# Antibody Fv variants against a plasmid-related antirestriction protein

The target was a plasmid-related antirestriction protein from Gammaproteobacteria, possibly a single domain of it. The site was a mainly helical surface with adjoining loops, mixing aromatic and acidic side chains.

Target sequence: MVIFTTMGQFCDDYLGGYWEYCTLSNGGAFIYPDLPQETLTLFNPHNGNEANVSCEAAGIAVCLMMYSLWSFQTESDILVDRFYQLHDYAAQHPERSAIFHLID

Starting Fv: VH: QVQLVQSGAEVKKPGASVKVSCKASGYTFRYRAIHWVRQAPGQGLEWMGYIDPYDGMPKYHQNFKDRVTMTRDTSISTAYMELSRLRSDDTAVYYCARERHFYKFPSEFDYWGQGTTVTVSS VL: DIVMSQSPSSLSASVGDRVTITCKSSQSLLDSYYGVNFLAWYQQKPGKSPKLLIYWASTRASGVPDRFSGSGSGTDFTLTISSLQPEDFATYYCQQYSNGYTFGQGTKLEIK

The two are predicted to dock like this:
């Protein structure tokens, strides 16, 4: 699946595992890896930015990038909505600075 | 389904201001930029600027930046364009248009309002 | 600003004709990262708002008939109507959205 490949590109410590599916009250959704590490080090090879984030924040960052790419590649109003629904959630997240640094 | 409905025609004198509204429906207003494009009689399309309803930040073409204000009210899904110090060559049809995909990547205008005729004459 | 030049300014053609309209930009519109050209074509009938026909230079928007096609890359672009219909009487505009937003001056298509 594209999300697992994307996660592997951004996190050298990612070795696979289970993912949790999350729905948001605003209608958005994301998934994140269920890993024992308290933090993951993510590196975005497209912009060169790095951050240490929780598994949840890693999932948010990866899903934001996937929604952005897919909404660009398709005529899907739904994927544009999913991007911004998750973006709104991320803006209120404790790790918002790290998330937005990664996807910048 | 997606609709952009604009306010009615306006007749103004030189030196006045006009404020045109554009009410959106059928999609999440806050998530798509609204552009303003005008067309003088018998002429082509002229891009004026946009408003990003997500954060309320506008961007204006250099030719209009001193006279135009673009705003929005997310509670009623409405964008506004106000043009001040009107001149006779501001006589035109003013359109609002939705940019399909705005975040980081520019996109085409997939839906347009019906247009608002503004006539500036003494 | 990126300058957009359309040719011809006007033309007349008969129902069933193949029509081509060209658009030239002063700078390349090709985005090498995504491999698309930021170029759109719009149709505008008298008294009506513009309607999107083509985006990314060659991708037909939803609901646009197959007789409309776009081609070209970089600085040179073409809109083709393969078999002109009576409802295709309109003015056609190209638009770049690579850096800012600029329209060509328009091409008026009249049906004989």
């Amino acid at each position: 699946m594209v999300i697992f490949t994307t996660m592997g590109q951004f996190c050298d410590d990612y070795l696979g595992g289970y993912w949790e599916y999350c729905t948001l009250s605003n209608g958005g959704a994301f998934i994140y890896p269920d890993l024992p590490q308290e933090t993951l080090t993510l590196f975005n090879p497209h912009n060169g930015n790095e951050a240490n984030v929780s598994c949840e924040a890693a999932g948010i960052a990866v899903c934001l990038m996937m929604y952005s790419l897919w909404s660009f590649q398709t005529e899907s109003d739904i994927l544009v909505d999913r991007f911004y629904q998750l973006h709104d959630y991320a803006a209120q997240h404790p790790e918002r600075s790290a998330i937005f640094h990664l996807i910048d | 389904q997606v609709q952009l409905v604009q306010s009615g025609a306006e007749v103004k004198k030189p030196g006045a201001s006009v404020k045109v509204s554009c009410k959106a429906s059928g999609y999440t207003f806050r998530y798509r930029a609204i552009h303003w494009v005008r067309q003088a009689p018998g002429q082509g399309l002229e891009w004026m600027g946009y408003i990003d309803p997500y954060d309320g930040m506008p961007k204006y073409h250099q030719n209009f930046k001193d006279r135009v204000t673009m705003t929005r009210d997310t509670s009623i899904s409405t964008a506004y364009m106000e043009l001040s110090r009107l001149r006779s060559d501001d006589t035109a049809v003013y359109y609002c248009a939705r940019e399909r995909h705005f975040y980081k990547f520019p996109s085409e205008f997939d839906y347009w309002g019906q247009g608002t005729t503004v006539t500036v004459s003494s | 600003d990126i300058v957009m030049s359309q040719s011809p300014s006007s033309l007349s053609a008969s129902v069933g004709d193949r029509v081509t309209i060209t658009c030239k930009s002063s700078q390349s519109l090709l985005d090498s990262y995504y491999g698309v050209n930021f170029l759109a074509w719009y149709q505008q009938k008298p008294g009506k708002s513009p309607k999107l026909l083509i985006y990314w230079a060659s991708t037909r928007a939803s609901g646009v008939p197959d007789r409309f096609s776009g081609s070209g890359s970089g600085t040179d672009f073409t809109l083709t109507i393969s078999s002109l219909q009576p409802e295709d009487f309109a003015t056609y505009y190209c638009q770049q959205y690579s850096n800012g937003y600029t329209f060509g001056q328009g091409t008026k298509l009249e049906i004989k």

All structures and binding effects described here were computed, not measured. Numbering is sequential along each chain, and binder residues are labelled VH or VL. The starting Fv covered target Phe72, Val80, Phe83 and Tyr84, along with the acidic Glu75, Asp77, Asp81, Asp88 and Asp104. Each trial was made from, and compared with, the best design so far.

## Trial 1

Binding was evaluated for VH histidine 101 to phenylalanine, which was predicted to help greatly. In CDR-H3, the histidine had hydrogen-bonded to target Ser71 and touched Phe72. Phenylalanine gave up that bond but also reached target Ser68, Val80, Phe83 and Tyr84, suggesting that this largely hydrophobic patch preferred a nonpolar ring. Neighbouring loop residues gained contacts too, and the mutation was kept.

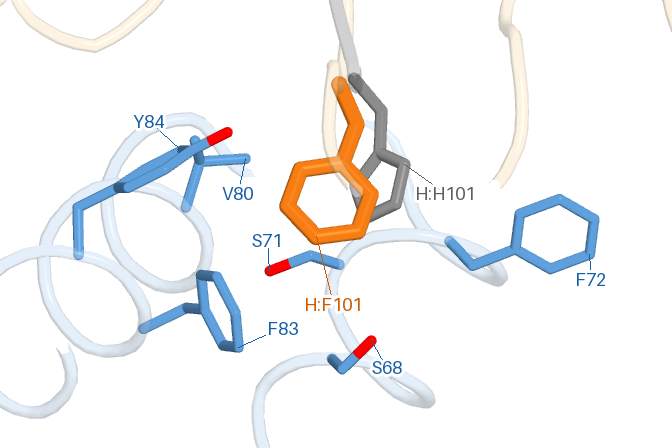
VH histidine 101 (gray) to phenylalanine (orange), with target residues including Val80, Phe83 and Tyr84 in blue. In every panel, a dashed line is a polar contact in that particular model; the description keeps to bonds found in a majority of the models.

## Trial 2

Checked in silico, VH phenylalanine 105 to histidine looked about neutral for binding and was not kept. The histidine rested against target Phe72, which the phenylalanine had only grazed, while VH Tyr103 lost contact with target His87. These small changes may have cancelled.

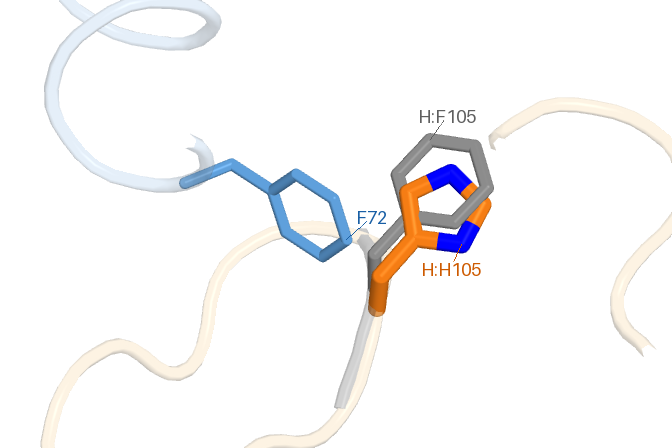
VH phenylalanine 105 to histidine, beside target Phe72.

## Trial 3

Together, VH tyrosine 31 to lysine and phenylalanine 101 to isoleucine rendered the modelled binder far less sticky toward the target. The original rings had both contacted target Tyr84 and its surroundings. The variant could not be placed reliably, so lost aromatic packing was only a plausible cause.

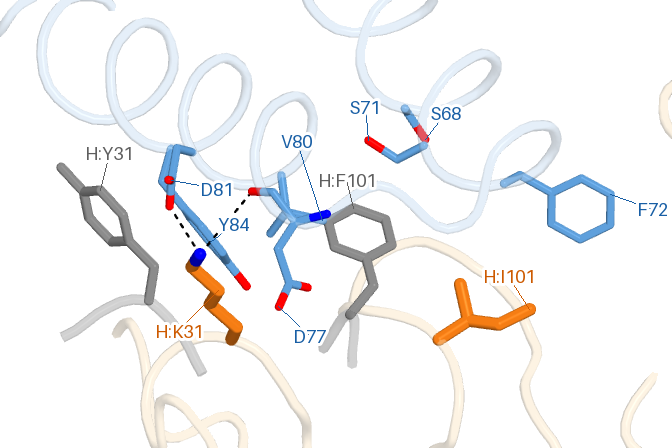
VH tyrosine 31 to lysine and phenylalanine 101 to isoleucine, near target Val80, Asp81 and Tyr84.

## Trial 4

VH tyrosine 31 to asparagine, assessed against the target, gave a large loss in predicted affinity. This CDR-H1 tyrosine had lain against target Asp81, Tyr84 and Gln85 and hydrogen-bonded to Asp88. No dependable complex emerged, but asparagine was probably too short to span that surface.

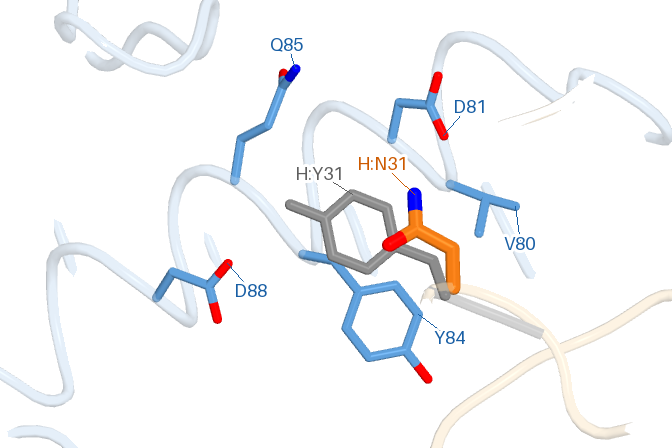
VH tyrosine 31 to asparagine, overlaid on the earlier pose near target Asp81, Tyr84 and Asp88.

## Trial 5

Binding was evaluated for VH threonine 28 to leucine, phenylalanine 102 to histidine and glutamate 108 to leucine, with VL tyrosine 33 to threonine, which together improved the prediction. VH Leu28 replaced a hydrogen bond to target Asp81 with packing. VH position 102 lost its backbone bond to target Tyr84, VL position 33 left target His46, and VH position 108 had no stable contact before or after. The contacts did not explain the gain, and all four mutations were carried forward.

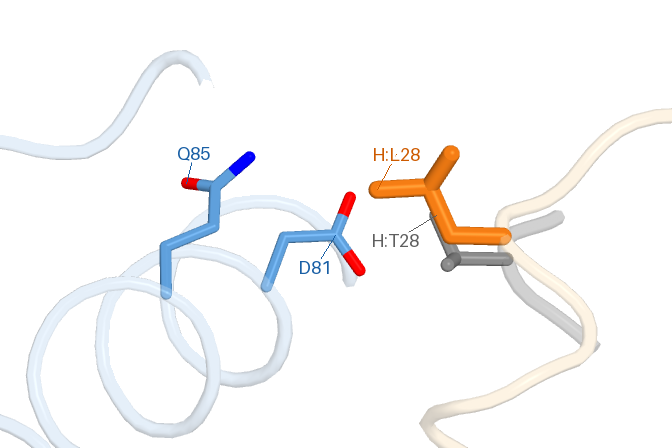
VH threonine 28 to leucine, near target Asp81 and Gln85.

## Trial 6

Checked in silico, VH arginine 32 to tryptophan with arginine 100 to leucine looked like a major downgrade. VH Arg32 had formed salt bridges with target Asp77 and Asp81, and VH Arg100 had hydrogen-bonded to the target backbone at Ser71, Thr74 and Ser76. The variant's placement was uncertain, but hydrophobic replacements seemed unlikely to satisfy those polar groups.

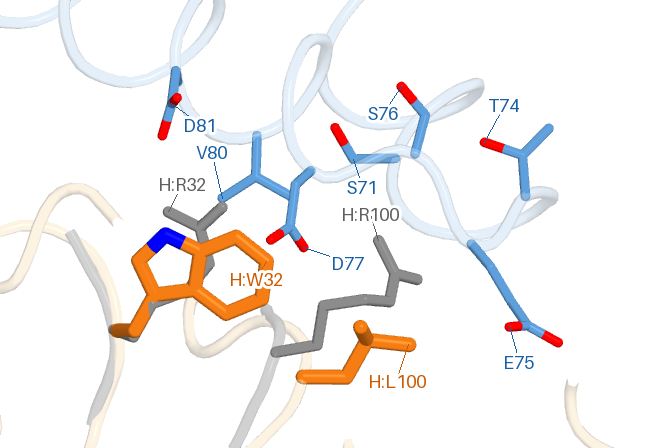
VH arginine 32 to tryptophan and arginine 100 to leucine, overlaid on the earlier pose near target Glu75, Asp77 and Asp81.

## Trial 7

VH arginine 100 to histidine left the Fv binding far more weakly in the model. Histidine touched target Glu75 and Val80 but made none of the arginine's bonds to the target backbone. VH Lys104 also lost its bonds to the backbone of target Ile103 and Asp104. Arginine's reach and hydrogen-bond donors probably helped anchor CDR-H3.

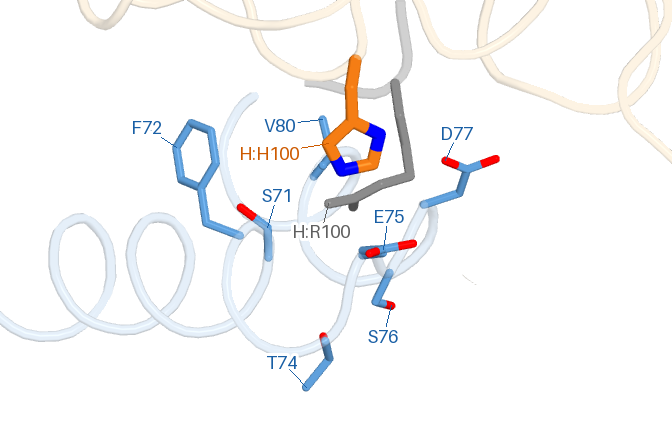
VH arginine 100 to histidine, among target Ser71, Thr74, Glu75 and Ser76.

## Trial 8

The variant with VH tyrosine 27 to arginine and arginine 98 to lysine showed a large loss in computed affinity. VH Tyr27 had only brushed target Asp77, whereas VH Arg98 had formed a salt bridge with it. Lysine may have kept the charge without the geometry, but neither mutation was isolated and the complex was unreliable.

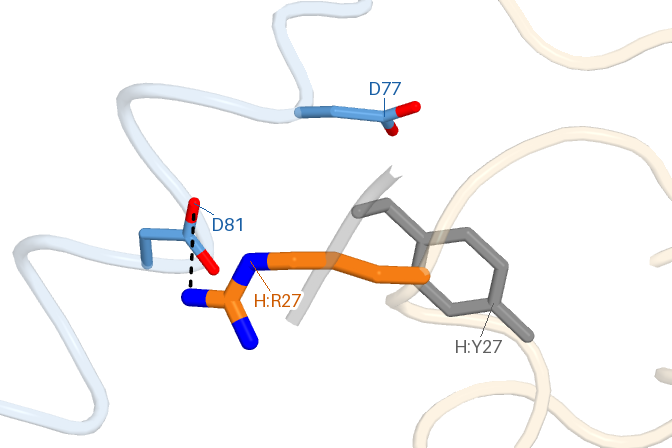
VH tyrosine 27 to arginine, near target Asp77 and Asp81.

## Trial 9

Binding was evaluated for VH leucine 28 to threonine, arginine 32 to lysine and lysine 104 to glycine, with VL threonine 33 to tyrosine, which together were predicted to hurt. VH Lys32 kept the salt bridge to target Asp77 but not Asp81, which VH Thr28 scarcely reached. VH Gly104 lost the bonds to the target backbone. These losses apparently outweighed a hydrogen bond from VL Tyr33 to target His46.

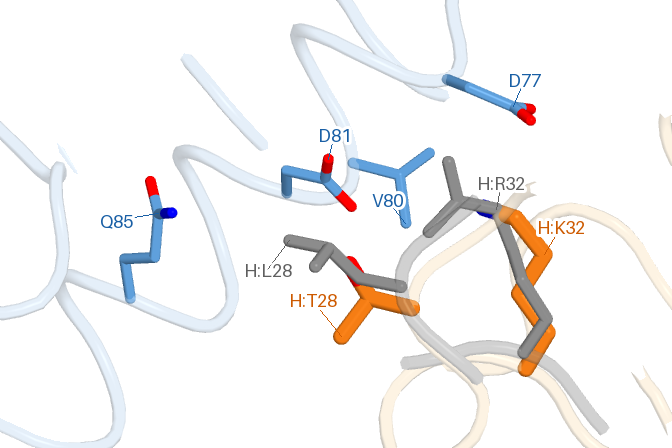
VH arginine 32 to lysine and leucine 28 to threonine, near target Asp77 and Asp81.

## Trial 10

Checked in silico, VH leucine 28 to isoleucine with arginine 32 to tyrosine looked like an upgrade, and both were kept. VH Tyr32 exchanged the salt bridges for a hydrogen bond to target Asp77 and stayed against Val80, while VH Ile28 only skimmed target Asp81. The pose shifted: VH Arg30 and Tyr31 released target Asp88, and VH Tyr31 gained packing with target Val80 and a hydrogen bond to Asp81. A better-seated CDR-H1 may have been responsible, though neither mutation could be credited alone.

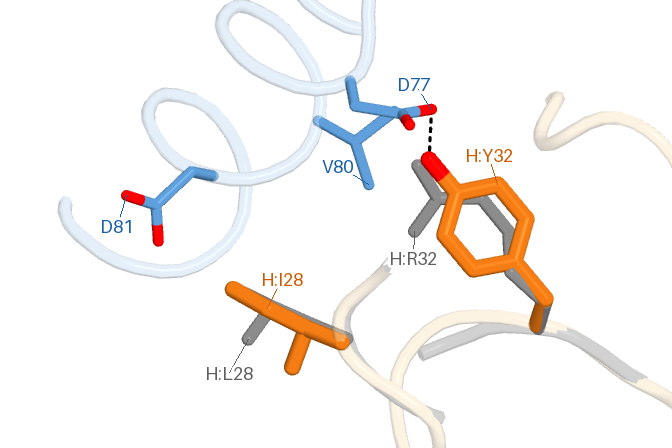
VH arginine 32 to tyrosine and leucine 28 to isoleucine near target Asp77, Val80 and Asp81, with the old binder overlaid on the new pose.

## Trial 11

VH lysine 104 to glycine made the modelled binder much less sticky. In the shifted pose, the lysine had formed a salt bridge with target Asp104, whereas glycine made only marginal contact there. VH His102 also lost contact with target Leu69 and Phe72. The mutation removed a charge pair and may have loosened the loop.

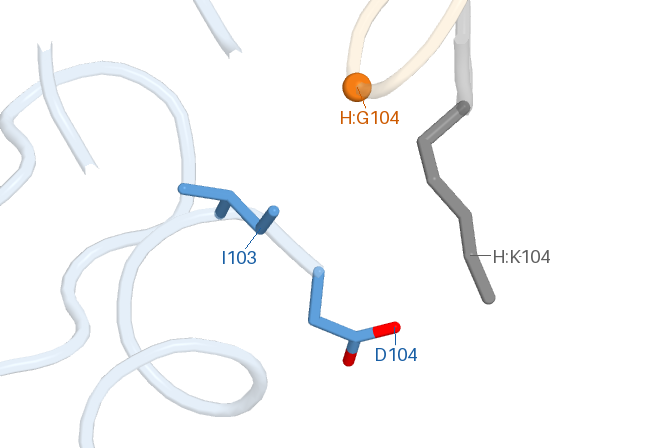
VH lysine 104 to glycine, beside target Ile103 and Asp104.

## Trial 12

VH tyrosine 31 to alanine with leucine 108 to methionine gave a large drop in predicted affinity. The alanine still touched target Val80 and Tyr84 but lost the packing and hydrogen bond at Asp81. The methionine settled against target Phe72, while VL contacts with target Gln73 and Glu75 disappeared. Given trial 4, the missing tyrosine was the likelier cause.

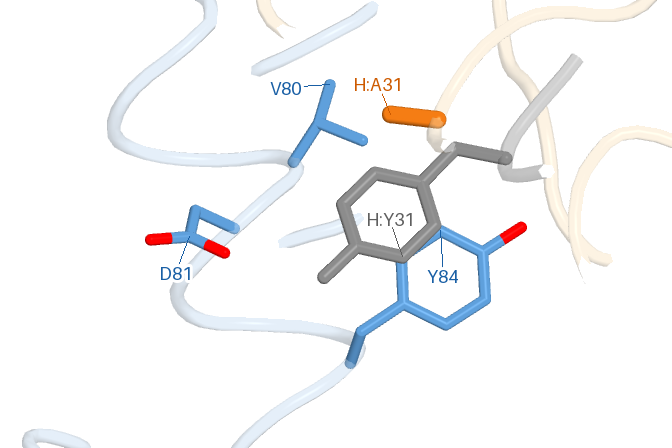
VH tyrosine 31 to alanine, near target Val80, Asp81 and Tyr84.

## Trial 13

Binding was evaluated for VH arginine 100 to histidine, phenylalanine 101 to glycine and phenylalanine 105 to histidine, with VL threonine 33 to phenylalanine, a set predicted to hurt severely. No trustworthy pose resulted. VH Phe105 and VL Thr33 had both touched target His46. Earlier trials, however, pointed more toward losing VH Arg100, here paired with target Glu75, and the ring of VH Phe101.

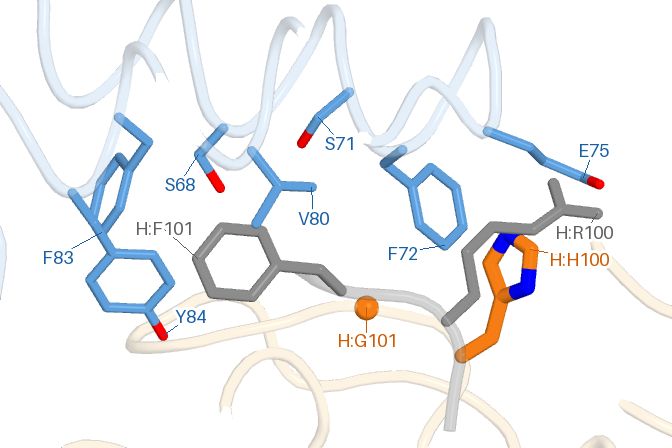
VH arginine 100 to histidine and phenylalanine 101 to glycine, near target Phe72, Glu75 and Phe83.

## Trial 14

Checked in silico, VH tyrosine 32 to glutamate looked like a downgrade. The hydrogen bond to target Asp77 and the packing against Val80 were lost. The new carboxylate sat close to that aspartate, where the like charges probably repelled.

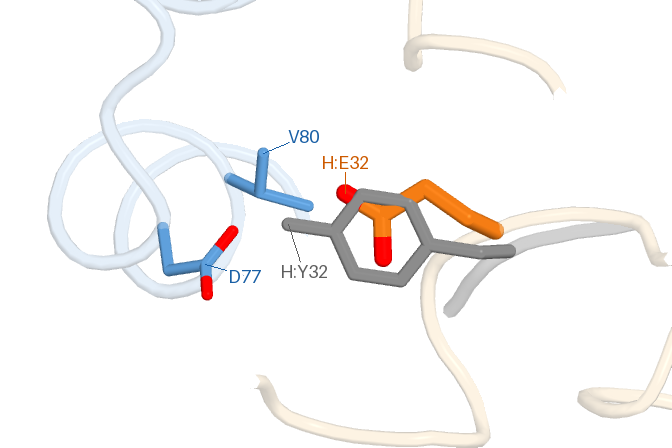
VH tyrosine 32 to glutamate, beside target Asp77 and Val80.

## Trial 15

VH arginine 100 to tyrosine with tyrosine 103 to leucine rendered predicted binding far weaker. The arginine had engaged target Glu75 and the Phe72 backbone, while VH Tyr103 had rested on target Phe83 and Ile103. Losing either the charge or that ring could have mattered, but the new contacts could not be established.

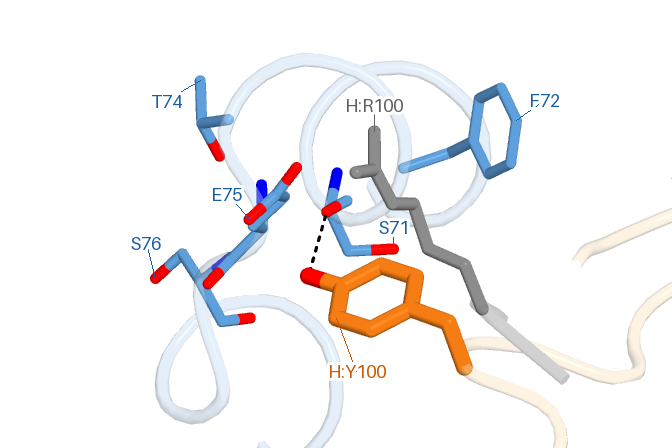
VH arginine 100 to tyrosine, near target Phe72 and Glu75.

## Trial 16

The variant combining VH tyrosine 31 to tryptophan, phenylalanine 101 to serine and serine 107 to arginine with VL tyrosine 34 to arginine showed a large loss in computed affinity. VH Ser107 had lightly touched target Phe72, and VL Tyr34 had contacted target His46. With no reliable pose, likely explanations included excess bulk at VH position 31 and a small polar serine facing the hydrophobic patch.

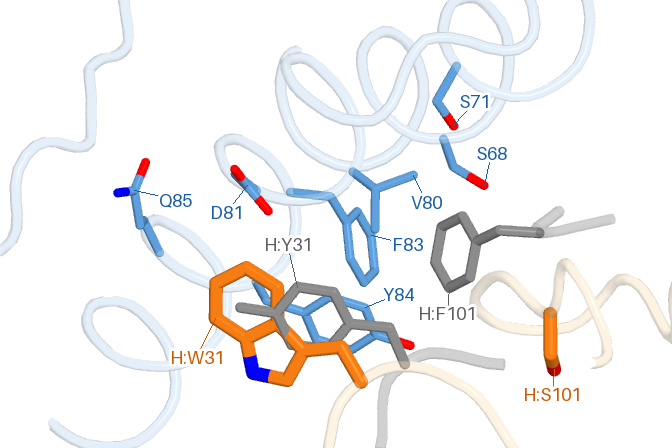
VH tyrosine 31 to tryptophan and phenylalanine 101 to serine, near target Val80, Phe83 and Tyr84.

## Trial 17

Binding was evaluated for VH tyrosine 103 to leucine with lysine 104 to aspartate, which was predicted to hurt greatly. The pair removed a ring from target Phe83 and Ile103 and reversed the charge that had faced target Asp104. Repulsion was plausible, although the variant's position remained unresolved.

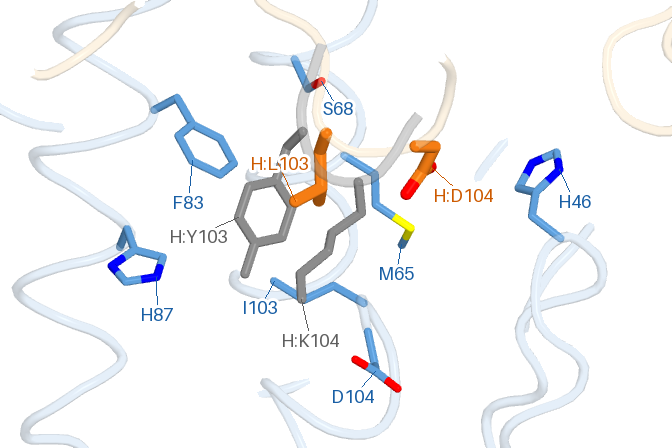
VH tyrosine 103 to leucine and lysine 104 to aspartate, near target Phe83, Ile103 and Asp104.

## Trial 18

Checked in silico, VH glycine 26 to isoleucine made little difference and was not kept. Neither residue made lasting contact with the target, which probably explained the tolerance at this edge of CDR-H1.

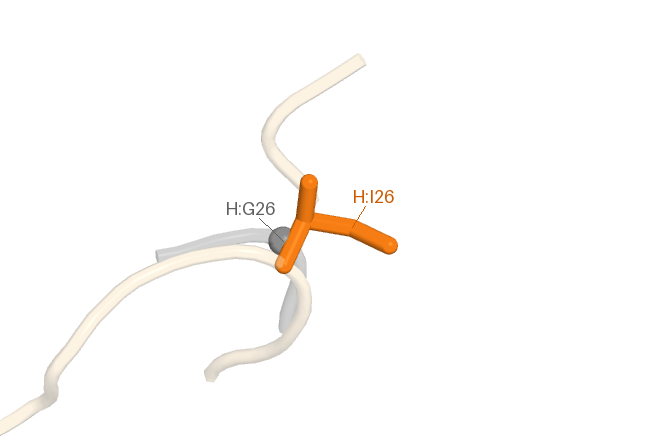
VH glycine 26 to isoleucine, with no target residue close enough to draw.

## The best design and what the predictions favored

The best design came from trial 10. It carried VH Ile28, Tyr32, Phe101, His102 and Leu108, with VL Thr33. It was predicted to bind far better than the start, through a confidently modelled interface.

Final Fv: VH: QVQLVQSGAEVKKPGASVKVSCKASGYIFRYYAIHWVRQAPGQGLEWMGYIDPYDGMPKYHQNFKDRVTMTRDTSISTAYMELSRLRSDDTAVYYCARERFHYKFPSLFDYWGQGTTVTVSS VL: DIVMSQSPSSLSASVGDRVTITCKSSQSLLDSTYGVNFLAWYQQKPGKSPKLLIYWASTRASGVPDRFSGSGSGTDFTLTISSLQPEDFATYYCQQYSNGYTFGQGTKLEIK

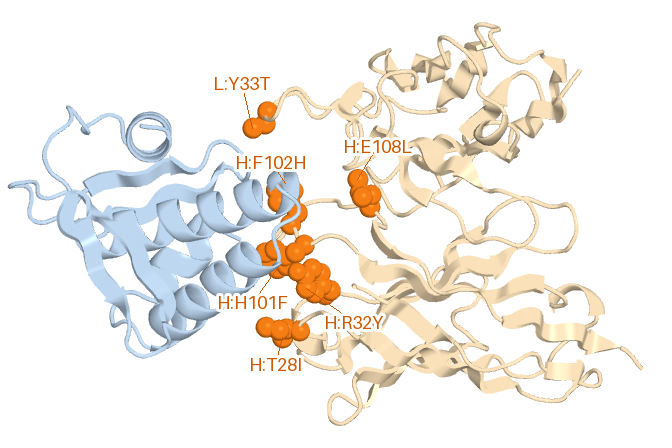
The final complex, with the target pale blue, the binder pale orange and side chains differing from the start as orange spheres.

The predictions favored aromatic rings over the target's Val80, Phe83 and Tyr84 patch. Single mutations supported phenylalanine at VH 101 and tyrosine at VH 31, whereas VH Tyr103 was only changed in combinations. VL Tyr55 and Trp56 covered target Phe72 but were never varied.

Around that patch, the predictions favored long, positively charged hydrogen-bond donors: VH Arg100 at target Glu75 and the nearby backbone, VH Lys104 at target Asp104 and, less certainly, VH Arg98 at target Asp77. VH position 32 did not need a positive charge, since a hydrogen-bonding tyrosine served there. The predictions disfavored shrinking the central rings, replacing the basic CDR-H3 residues and placing acidic side chains opposite the target's aspartates.